Changing a minibinder against a bacterial VWFA domain-containing protein

Target, a bacterial VWFA domain-containing protein: MAKKASKNKENNTTPNPEIPEMKVAVGEGMRRLPVYLLLDTSGSMAGAPIEAVRRGLELFKQEGEQDTEMKETIHVGIITFGGEADFITRSLIPFDDFEPPALSANGQTPLGQAFWLLIESLDKDVKAPIKGKEKGDYKPLIFVLTDGQPTDEWQEPREEILKREKKKVINIITVGCGPYINQENLKDIAIGPTFNMGSDDASFRKFFQWVTQTAMTVTKSVTQPGGGEKPTTISPPPEGIQYIP

Starting binder: MSEDEELLELVMLAMKWALMLIFMDDDDLSDEDEEEAASLFKEMYSAKDIEEMDEVIEKLEELVRKVRNGN

Modelled complex:
Amino acid sequence: MAKKASKNKENNTTPNPEIPEMKVAVGEGMRRLPVYLLLDTSGSMAGAPIEAVRRGLELFKQEGEQDTEMKETIHVGIITFGGEADFITRSLIPFDDFEPPALSANGQTPLGQAFWLLIESLDKDVKAPIKGKEKGDYKPLIFVLTDGQPTDEWQEPREEILKREKKKVINIITVGCGPYINQENLKDIAIGPTFNMGSDDASFRKFFQWVTQTAMTVTKSVTQPGGGEKPTTISPPPEGIQYIP
Amino acid sequence: MSEDEELLELVMLAMKWALMLIFMDDDDLSDEDEEEAASLFKEMYSAKDIEEMDEVIEKLEELVRKVRNGN
Repeated sequence: MAKKASKNKENNTTPNPEIPEMKVAVGEGMRRLPVYLLLDTSGSMAGAPIEAVRRGLELFKQEGEQDTEMKETIHVGIITFGGEADFITRSLIPFDDFEPPALSANGQTPLGQAFWLLIESLDKDVKAPIKGKEKGDYKPLIFVLTDGQPTDEWQEPREEILKREKKKVINIITVGCGPYINQENLKDIAIGPTFNMGSDDASFRKFFQWVTQTAMTVTKSVTQPGGGEKPTTISPPPEGIQYIP
Repeated sequence: MSEDEELLELVMLAMKWALMLIFMDDDDLSDEDEEEAASLFKEMYSAKDIEEMDEVIEKLEELVRKVRNGN
């Protein structure tokens, strides 16, 4: 007796979302979400601001430790720029291995050096996709916090970031803090959305809470089978962190 | 709602569409779609008011739908 041919059903239709669901290849391990923090530690951050940054990093660790998906998915890179730029974590490290560093504030604002360290890490530590074989890491989330004007050559490394990311760099969020920030320079260095805030303790706490909440939200969205019920989005900034058009 | 508050809501909506493009599989975007996305992200950063942001959002939505239907 002849058997019927297999039916050709193509289930390409998504039931009801206005927004496409992400797909994860069957059998792959959990993909990583890199989170980079580029933190201004220049001399103007001395005193209360740098201490607030240190406490904000402690808050980020404490809140993230309570979230199983964040612990399993997030890999952290910390770059500081003040006097010199320094890659504190030396690579992308698992969230569980991250320990909030001791920080001190001094010197000028070498953002260009920080961008070169970021580029080196993006090239070396982020797992790139292999077309047709491997998806690689999720697109990194990058937060830049600065209270000053860059003091070195930053345009060239910014262009190199654009090239390496194939111009898909909407995920670089820049926040200026304090009364002396040059907003025109902020807009020039930002590739993605640009915000401003105060330099008081509450502002820094809100910033690190926002970083944490955004990392949690993105992680949950990308790790849910077939996508979550809600679309992927960045958490809205808290009151006091203002968008710069 | 003030104009500043409305603009922030539109920025967050634009970012939602933009992030969908960013988290799409690289195999799902052609080189032309990637270039269009990059151009729209640049327009988003340059948008100064509600009207300009609305235009970017419409284009971002159209690109997302185009990519979904083309794959």

Every structure and effect reported here comes from computer prediction, not measurement.

1. Q: In the binder's first helix, Leu19 touches target Thr233 and Ile234, and Phe23 touches target Tyr138, Val218, Val222 and Thr232. What follows from Leu19 to Phe with Phe23 to Gln? A: Computed binding goes up sharply, and this mutant replaces the start as the reference, the design to beat. Phe19 reaches target Leu141, Asn171 and Ile234, while Gln23 meets Lys139. The ring may fill a hydrophobic patch better, though neither change is isolated.

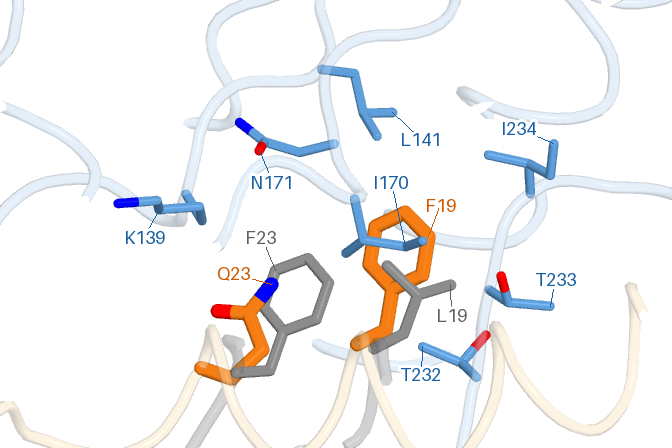
Leu19 to Phe and Phe23 to Gln near target Lys139, Leu141 and Ile234, with old side chains gray, new ones orange and target residues blue. Here and below, any dashes link polar atoms that lie close in one sampled model; the description keeps to bonds found in a majority of the models.

2. Q: Binder Met15 contacts target Ile170, Pro193 and Ile234; Lys16 contacts Pro231 to Thr233; Gln23 contacts Lys139; and Leu29 grazes Lys168. How does combining Met15 to Tyr, Lys16 to Arg, Gln23 to Asp and Leu29 to Gly fare? A: Predicted affinity is lower. Tyr15 hydrogen-bonds to target Ile170's backbone and Asp23 pairs with target Arg31, but binder Phe19 loses Ile234. The polar gains may not repay the lost packing.

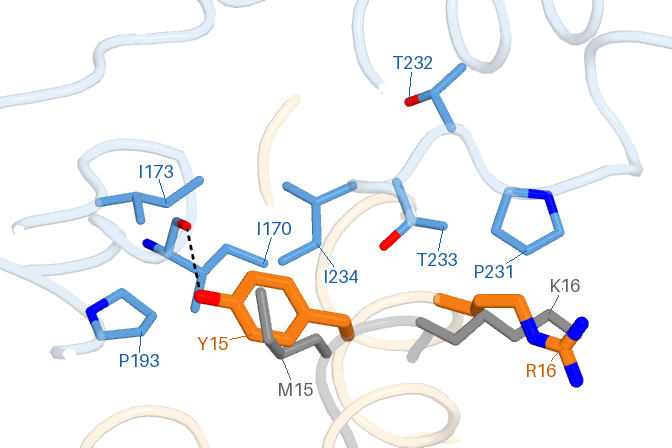
Met15 to Tyr and Lys16 to Arg near target Ile170, Pro193 and Pro231.

3. Q: In the first helix, Val11 rests against target Tyr243 and Ala18 against Ile170. What about Val11 to Ala with Ala18 to Leu? A: The mutant comes out far behind in the prediction. The binder shifts, Leu18 meets target Val169, and binder Met15 and Phe19 both lose Ile234. Redistributing bulk probably unseats the helix.

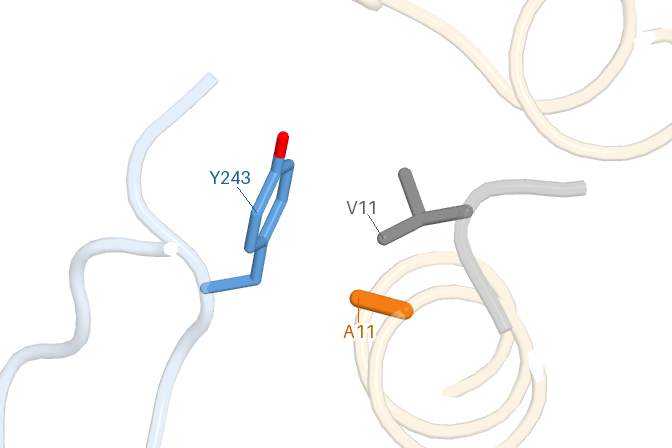
Val11 to Ala beside target Tyr243.

4. Q: Binder Lys16 lies along target Pro231 to Thr233, and loop residue Lys48 brushes Pro245. What do Lys16 to Arg and Lys48 to Glu do? A: Computed binding goes down. Glu48 remains peripheral, and Arg16 only skims the target loop, perhaps because its broad tip fits less well.

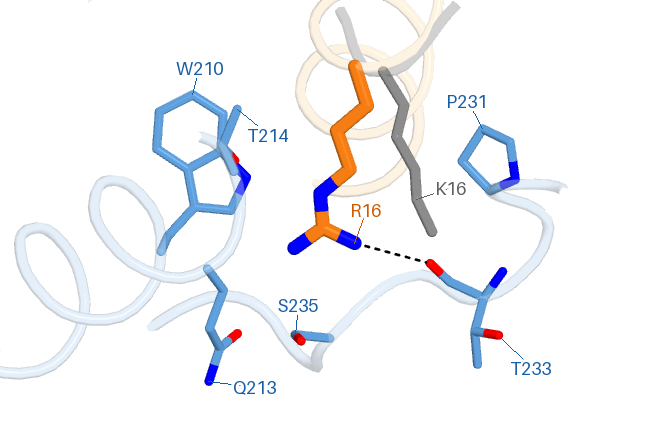
Lys16 to Arg near target Pro231 and Thr233, with the reference overlaid on the new pose.

5. Q: Binder Met12 touches target Ile234, Pro236 and Pro237; Ile22 touches Lys139, Lys168, Ile170 and Asn171; Met44 touches Ile170; and Asp54 has no lasting partner. What comes of Met12 to Phe, Ile22 to Val, Met44 to Gln and Asp54 to Lys? A: Predicted affinity is much lower, and the binder cannot be placed reliably. Three hydrophobic contact residues change together, so the cause stays open.

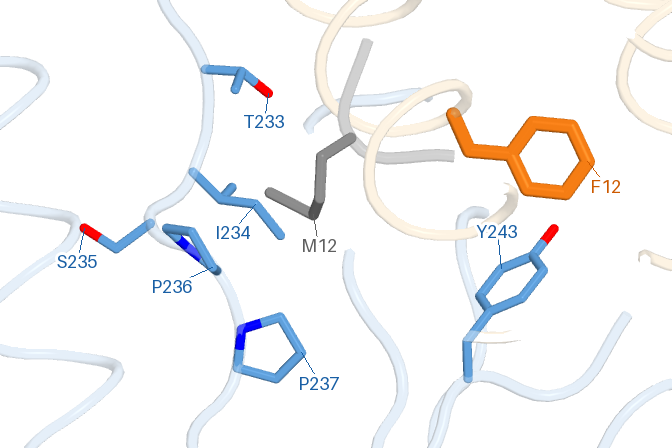
Met12 to Phe near target Ile234, Pro236 and Pro237, overlaid on the reference pose.

6. Q: Ala47, in a binder loop, just reaches target Pro245. How does Ala47 to Glu fare? A: Computed binding goes down steeply, with no dependable binding arrangement. So faint a contact does not explain this.

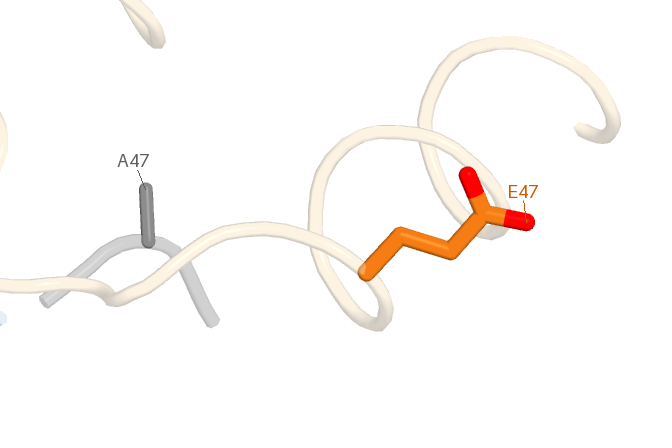
Ala47 to Glu overlaid on the reference pose, with no target residue close enough to draw.

7. Q: Binder loop residue Asp26 has no consistent target partner. What happens with Asp26 to Tyr? A: It comes out far behind in the prediction, although Tyr26 reaches target Pro129. Negative charge may matter near the target's Lys139 and Lys168.

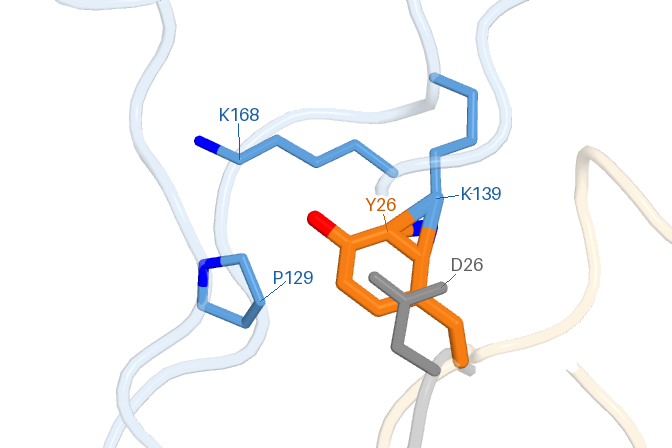
Asp26 to Tyr near target Pro129, Lys139 and Lys168, with the reference overlaid on the new pose.

8. Q: Phe41, in the binder's second helix, contacts target Lys168 and Ile170. What does Phe41 to Tyr do? A: Predicted affinity is higher, making this the reference. Tyr41 lies against target Glu165 and hydrogen-bonds to Ile172's backbone, while binder Ile22 and Met24 gain backbone hydrogen bonds with Lys168. The hydroxyl probably adds a polar anchor without sacrificing the ring.

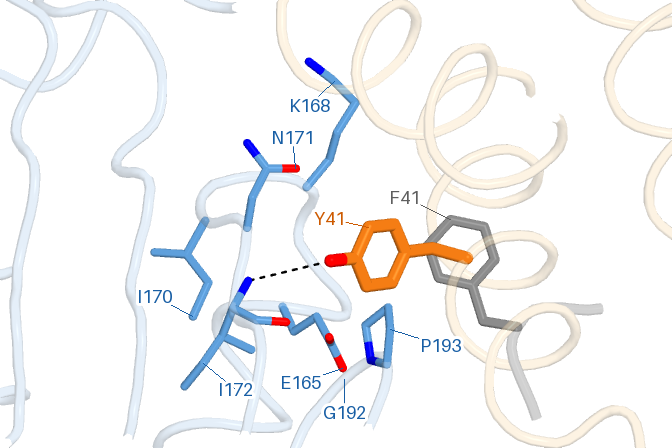
Phe41 to Tyr near target Glu165, Lys168 and Ile172.

9. Q: Binder Met12 touches target Ile234, Pro236 and Pro237, while Lys16 touches Pro231 and Ile234 and bonds backbone to backbone with Thr232. What about Met12 to Ile with Lys16 to Asn? A: Computed binding goes down. Asn16 hydrogen-bonds to target Thr233 and Ile234, but Ile12 misses Ile234 and the backbone bonds to Lys168 disappear. Those losses may outweigh the gains.

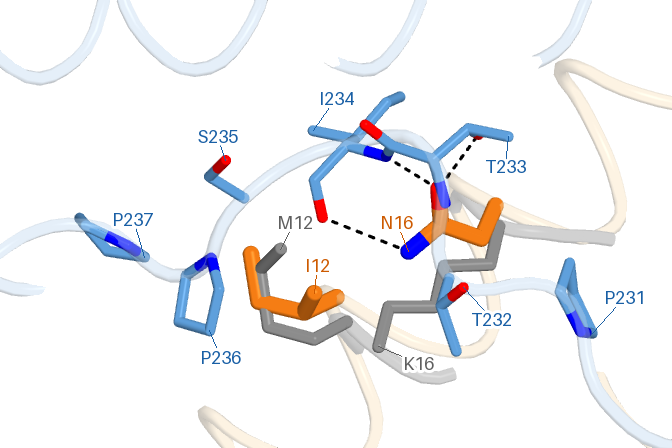
Met12 to Ile and Lys16 to Asn along target Pro231 to Pro237.

10. Q: Second-helix Tyr45 hydrogen-bonds to target Glu165, makes a backbone bond with Lys187, and covers Gly192 and Pro193. How does Tyr45 to Arg fare? A: Predicted affinity is far lower. Arg45 forms a salt bridge with Glu165 but approaches the target's positive Arg158 and leaves Pro193, and binder Tyr41 loses its Ile172 bond. Repulsion and lost ring packing are plausible causes.

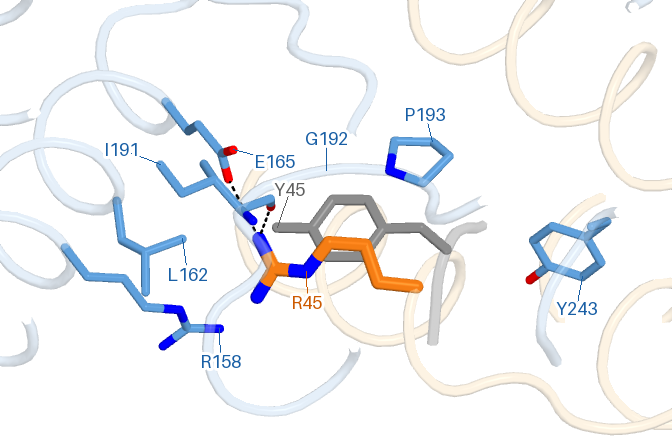
Tyr45 to Arg near target Arg158, Glu165 and Pro193.

11. Q: First-helix Met15 sits among target Ile173, Pro193 and Ile234. What follows from Met15 to Lys? A: Computed binding goes down greatly, and no trustworthy pose emerges. Burying a charge among these nonpolar side chains is probably costly.

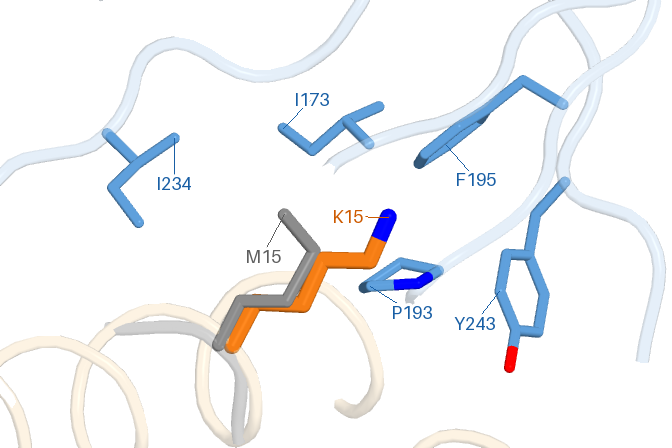
Met15 to Lys near target Ile173, Pro193 and Ile234, overlaid on the reference pose.

12. Q: Leu7, early in the first helix, contacts target Tyr243 and Pro245. What does Leu7 to Trp do? A: The mutant comes out well behind in the prediction. Trp7 only grazes both, and binder Asp26 and Leu29 lose target Lys168. The large ring may fit poorly and nudge the whole binder.

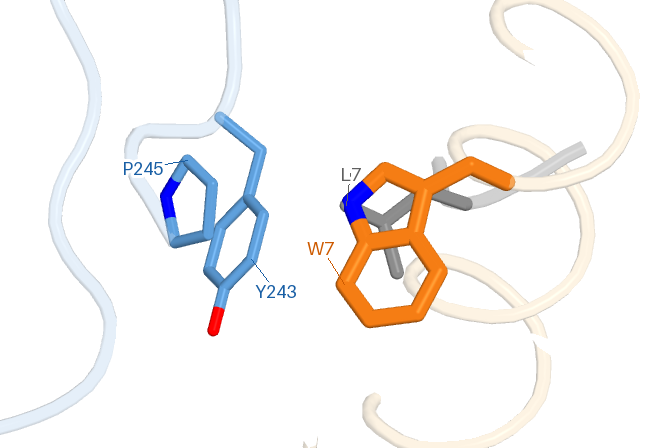
Leu7 to Trp beside target Tyr243 and Pro245.

13. Q: Binder Phe19 touches target Asn171, Ile173, Thr232 and Ile234. What happens with Phe19 to Asn? A: Predicted affinity is much lower. Asn19 hydrogen-bonds to Asn171 but no longer reaches Ile173, and the backbone bonds to target Lys168 vanish. A small amide seems a poor substitute for hydrophobic bulk here.

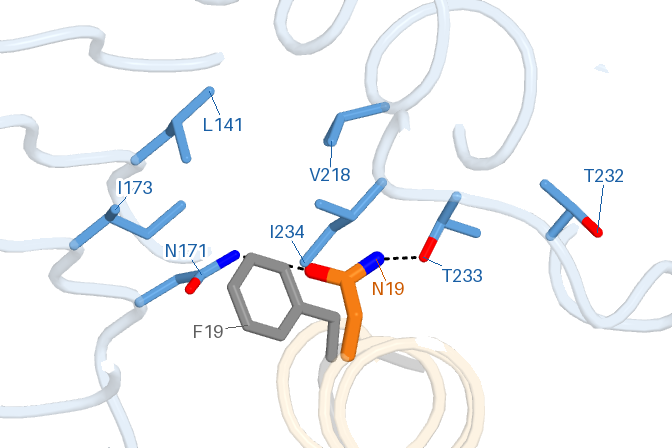
Phe19 to Asn near target Asn171, Ile173 and Ile234.

14. Q: Binder Val11 leans on target Tyr243. How does Val11 to Phe fare? A: Computed binding goes down a long way. Phe11 adds target Pro193, but binder Leu7 loses Tyr243, Met15 loses Ile173 and Phe19 loses Ile234. The ring likely pushes its neighbors out of place.

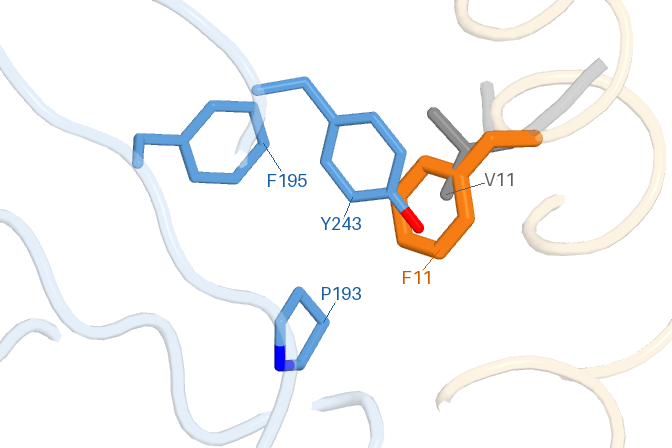
Val11 to Phe near target Pro193, Phe195 and Tyr243.

15. Q: At that same contact with target Tyr243, what about Val11 to Pro? A: It comes out far behind in the prediction, without a reliable placement. Proline lacks a backbone amide hydrogen and probably distorts the first helix.

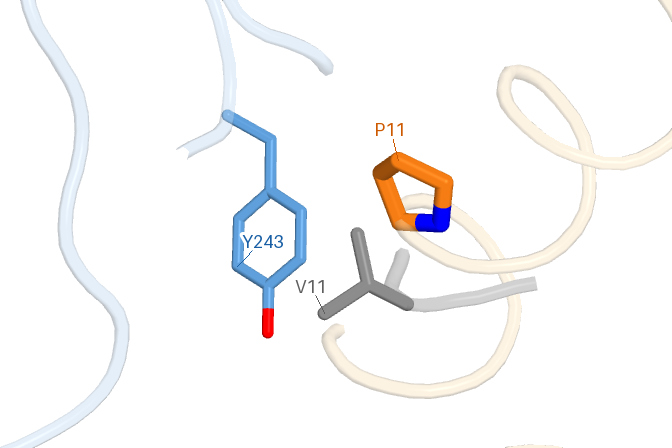
Val11 to Pro beside target Tyr243, overlaid on the reference pose.

16. Q: Binder Trp17 touches target Pro231; Asp26 now touches Pro129 and pairs with Lys168; Leu29 also touches Lys168; and third-helix Arg68 hydrogen-bonds to the Gly228 and Glu229 backbone. What comes of Trp17 to Ile, Asp26 to Lys, Leu29 to Gln and Arg68 to Glu? A: Predicted affinity is far lower. None of the new residues keeps a lasting contact, and the backbone bonds to Lys168 go. Positive charge facing the target's lysines may contribute.

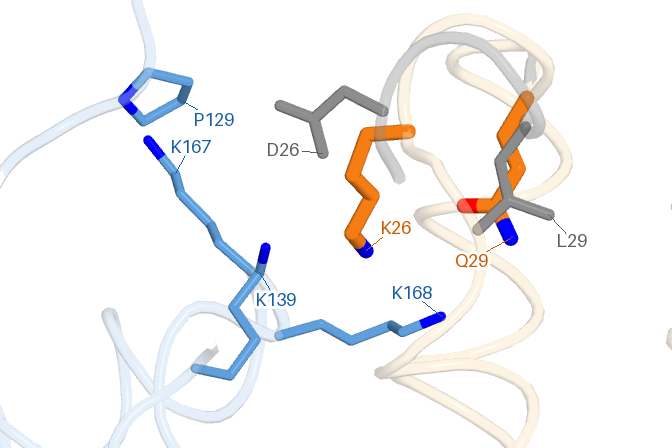
Asp26 to Lys and Leu29 to Gln near target Pro129, Lys139 and Lys168.

17. Q: Binder Leu21 brushes target Lys168, Ile22 and Met24 make backbone bonds with it, and Tyr45 spans Glu165 and Pro193. What follows from Leu21 to Asp, Ile22 to Gln, Met24 to Glu and Tyr45 to Trp? A: Computed binding goes down heavily, and the complex is too uncertain to interpret. Three polar replacements could unsettle the helix end, or tryptophan could crowd its site.

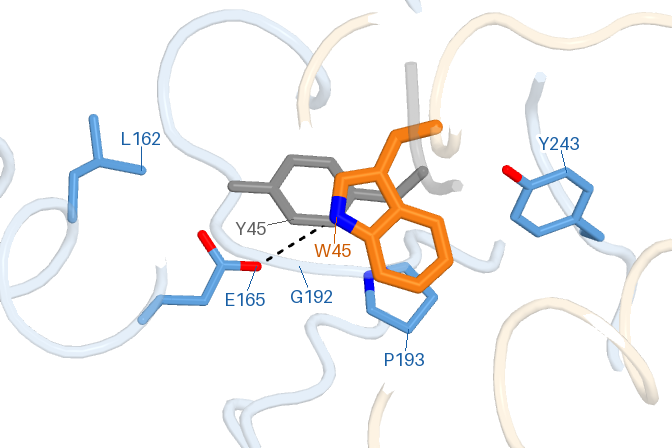
Tyr45 to Trp near target Leu162, Glu165 and Pro193.

18. Q: Binder Val11 touches target Tyr243; Ile22 touches Lys139, Lys168 and Asn171; Leu29 touches Lys168; and second-helix Ala37 just reaches it. What do Val11 to Ile, Ile22 to Val, Leu29 to Phe and Ala37 to Tyr do? A: The mutant comes out ahead in the prediction and becomes the reference. Ile11 keeps Tyr243, Val22 adds a backbone bond with Lys139, and Phe29 makes one with target Lys131. Both new rings lie against Lys168, and aromatic faces suit lysine's long, charged chain, though no single change can be credited.

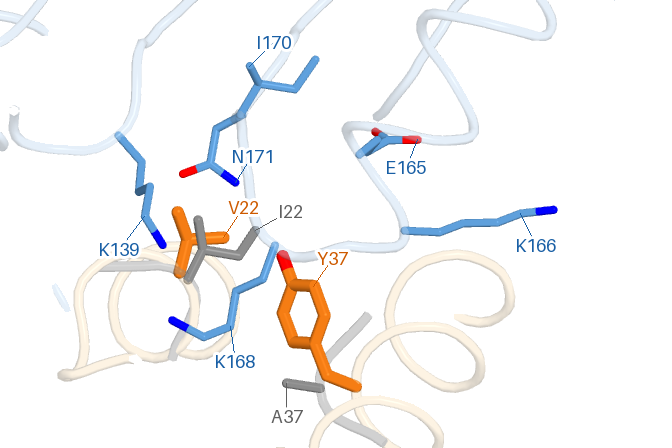
Ile22 to Val and Ala37 to Tyr near target Lys139, Lys168 and Asn171.

That last mutant carries the changes from mutants 1, 8 and 18 and is the best overall, with a confidently modelled interface and predicted affinity far above the start.

Final binder: MSEDEELLELIMLAMKWAFMLVQMDDDDFSDEDEEEYASLYKEMYSAKDIEEMDEVIEKLEELVRKVRNGN

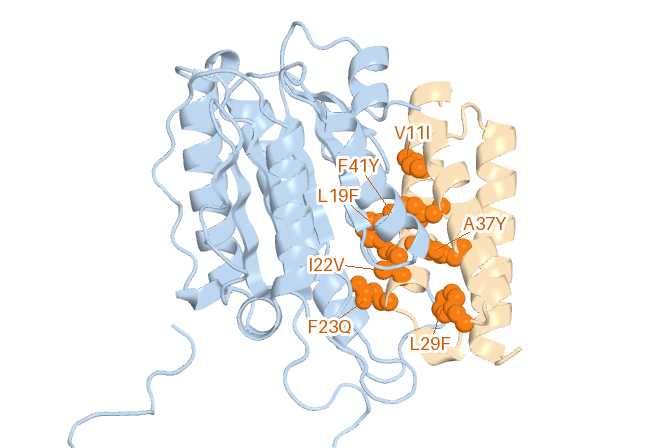
The final complex, with the target pale blue, the binder pale orange and side chains differing from the start as orange spheres.

The predictions favor a hydrophobic face on the binder's first helix: valine or isoleucine at 11 against target Tyr243, methionine at 12 by Ile234 and Pro236, methionine at 15 by Ile173 and Pro193, and phenylalanine at 19 by Leu141 and Ile234. Lys16 follows the target loop around Thr232, and mutants replacing it fall behind, though each has other changes too.

Around target Lys139 and Lys168, the predictions favor backbone hydrogen bonds from binder positions 21 to 24 and an acidic Asp26, with rings at 29 and 37 supported only as part of a group. Near target Glu165 and Pro193, they favor tyrosines at binder positions 41 and 45.

They argue against large rings at 7 and 11, proline at 11, positive charge at 15 or 45, asparagine at 19, replacing Asp26, and glutamate at 47. A new hydrogen bond or salt bridge seems a poor trade here when it costs hydrophobic packing or the hold on target Lys168.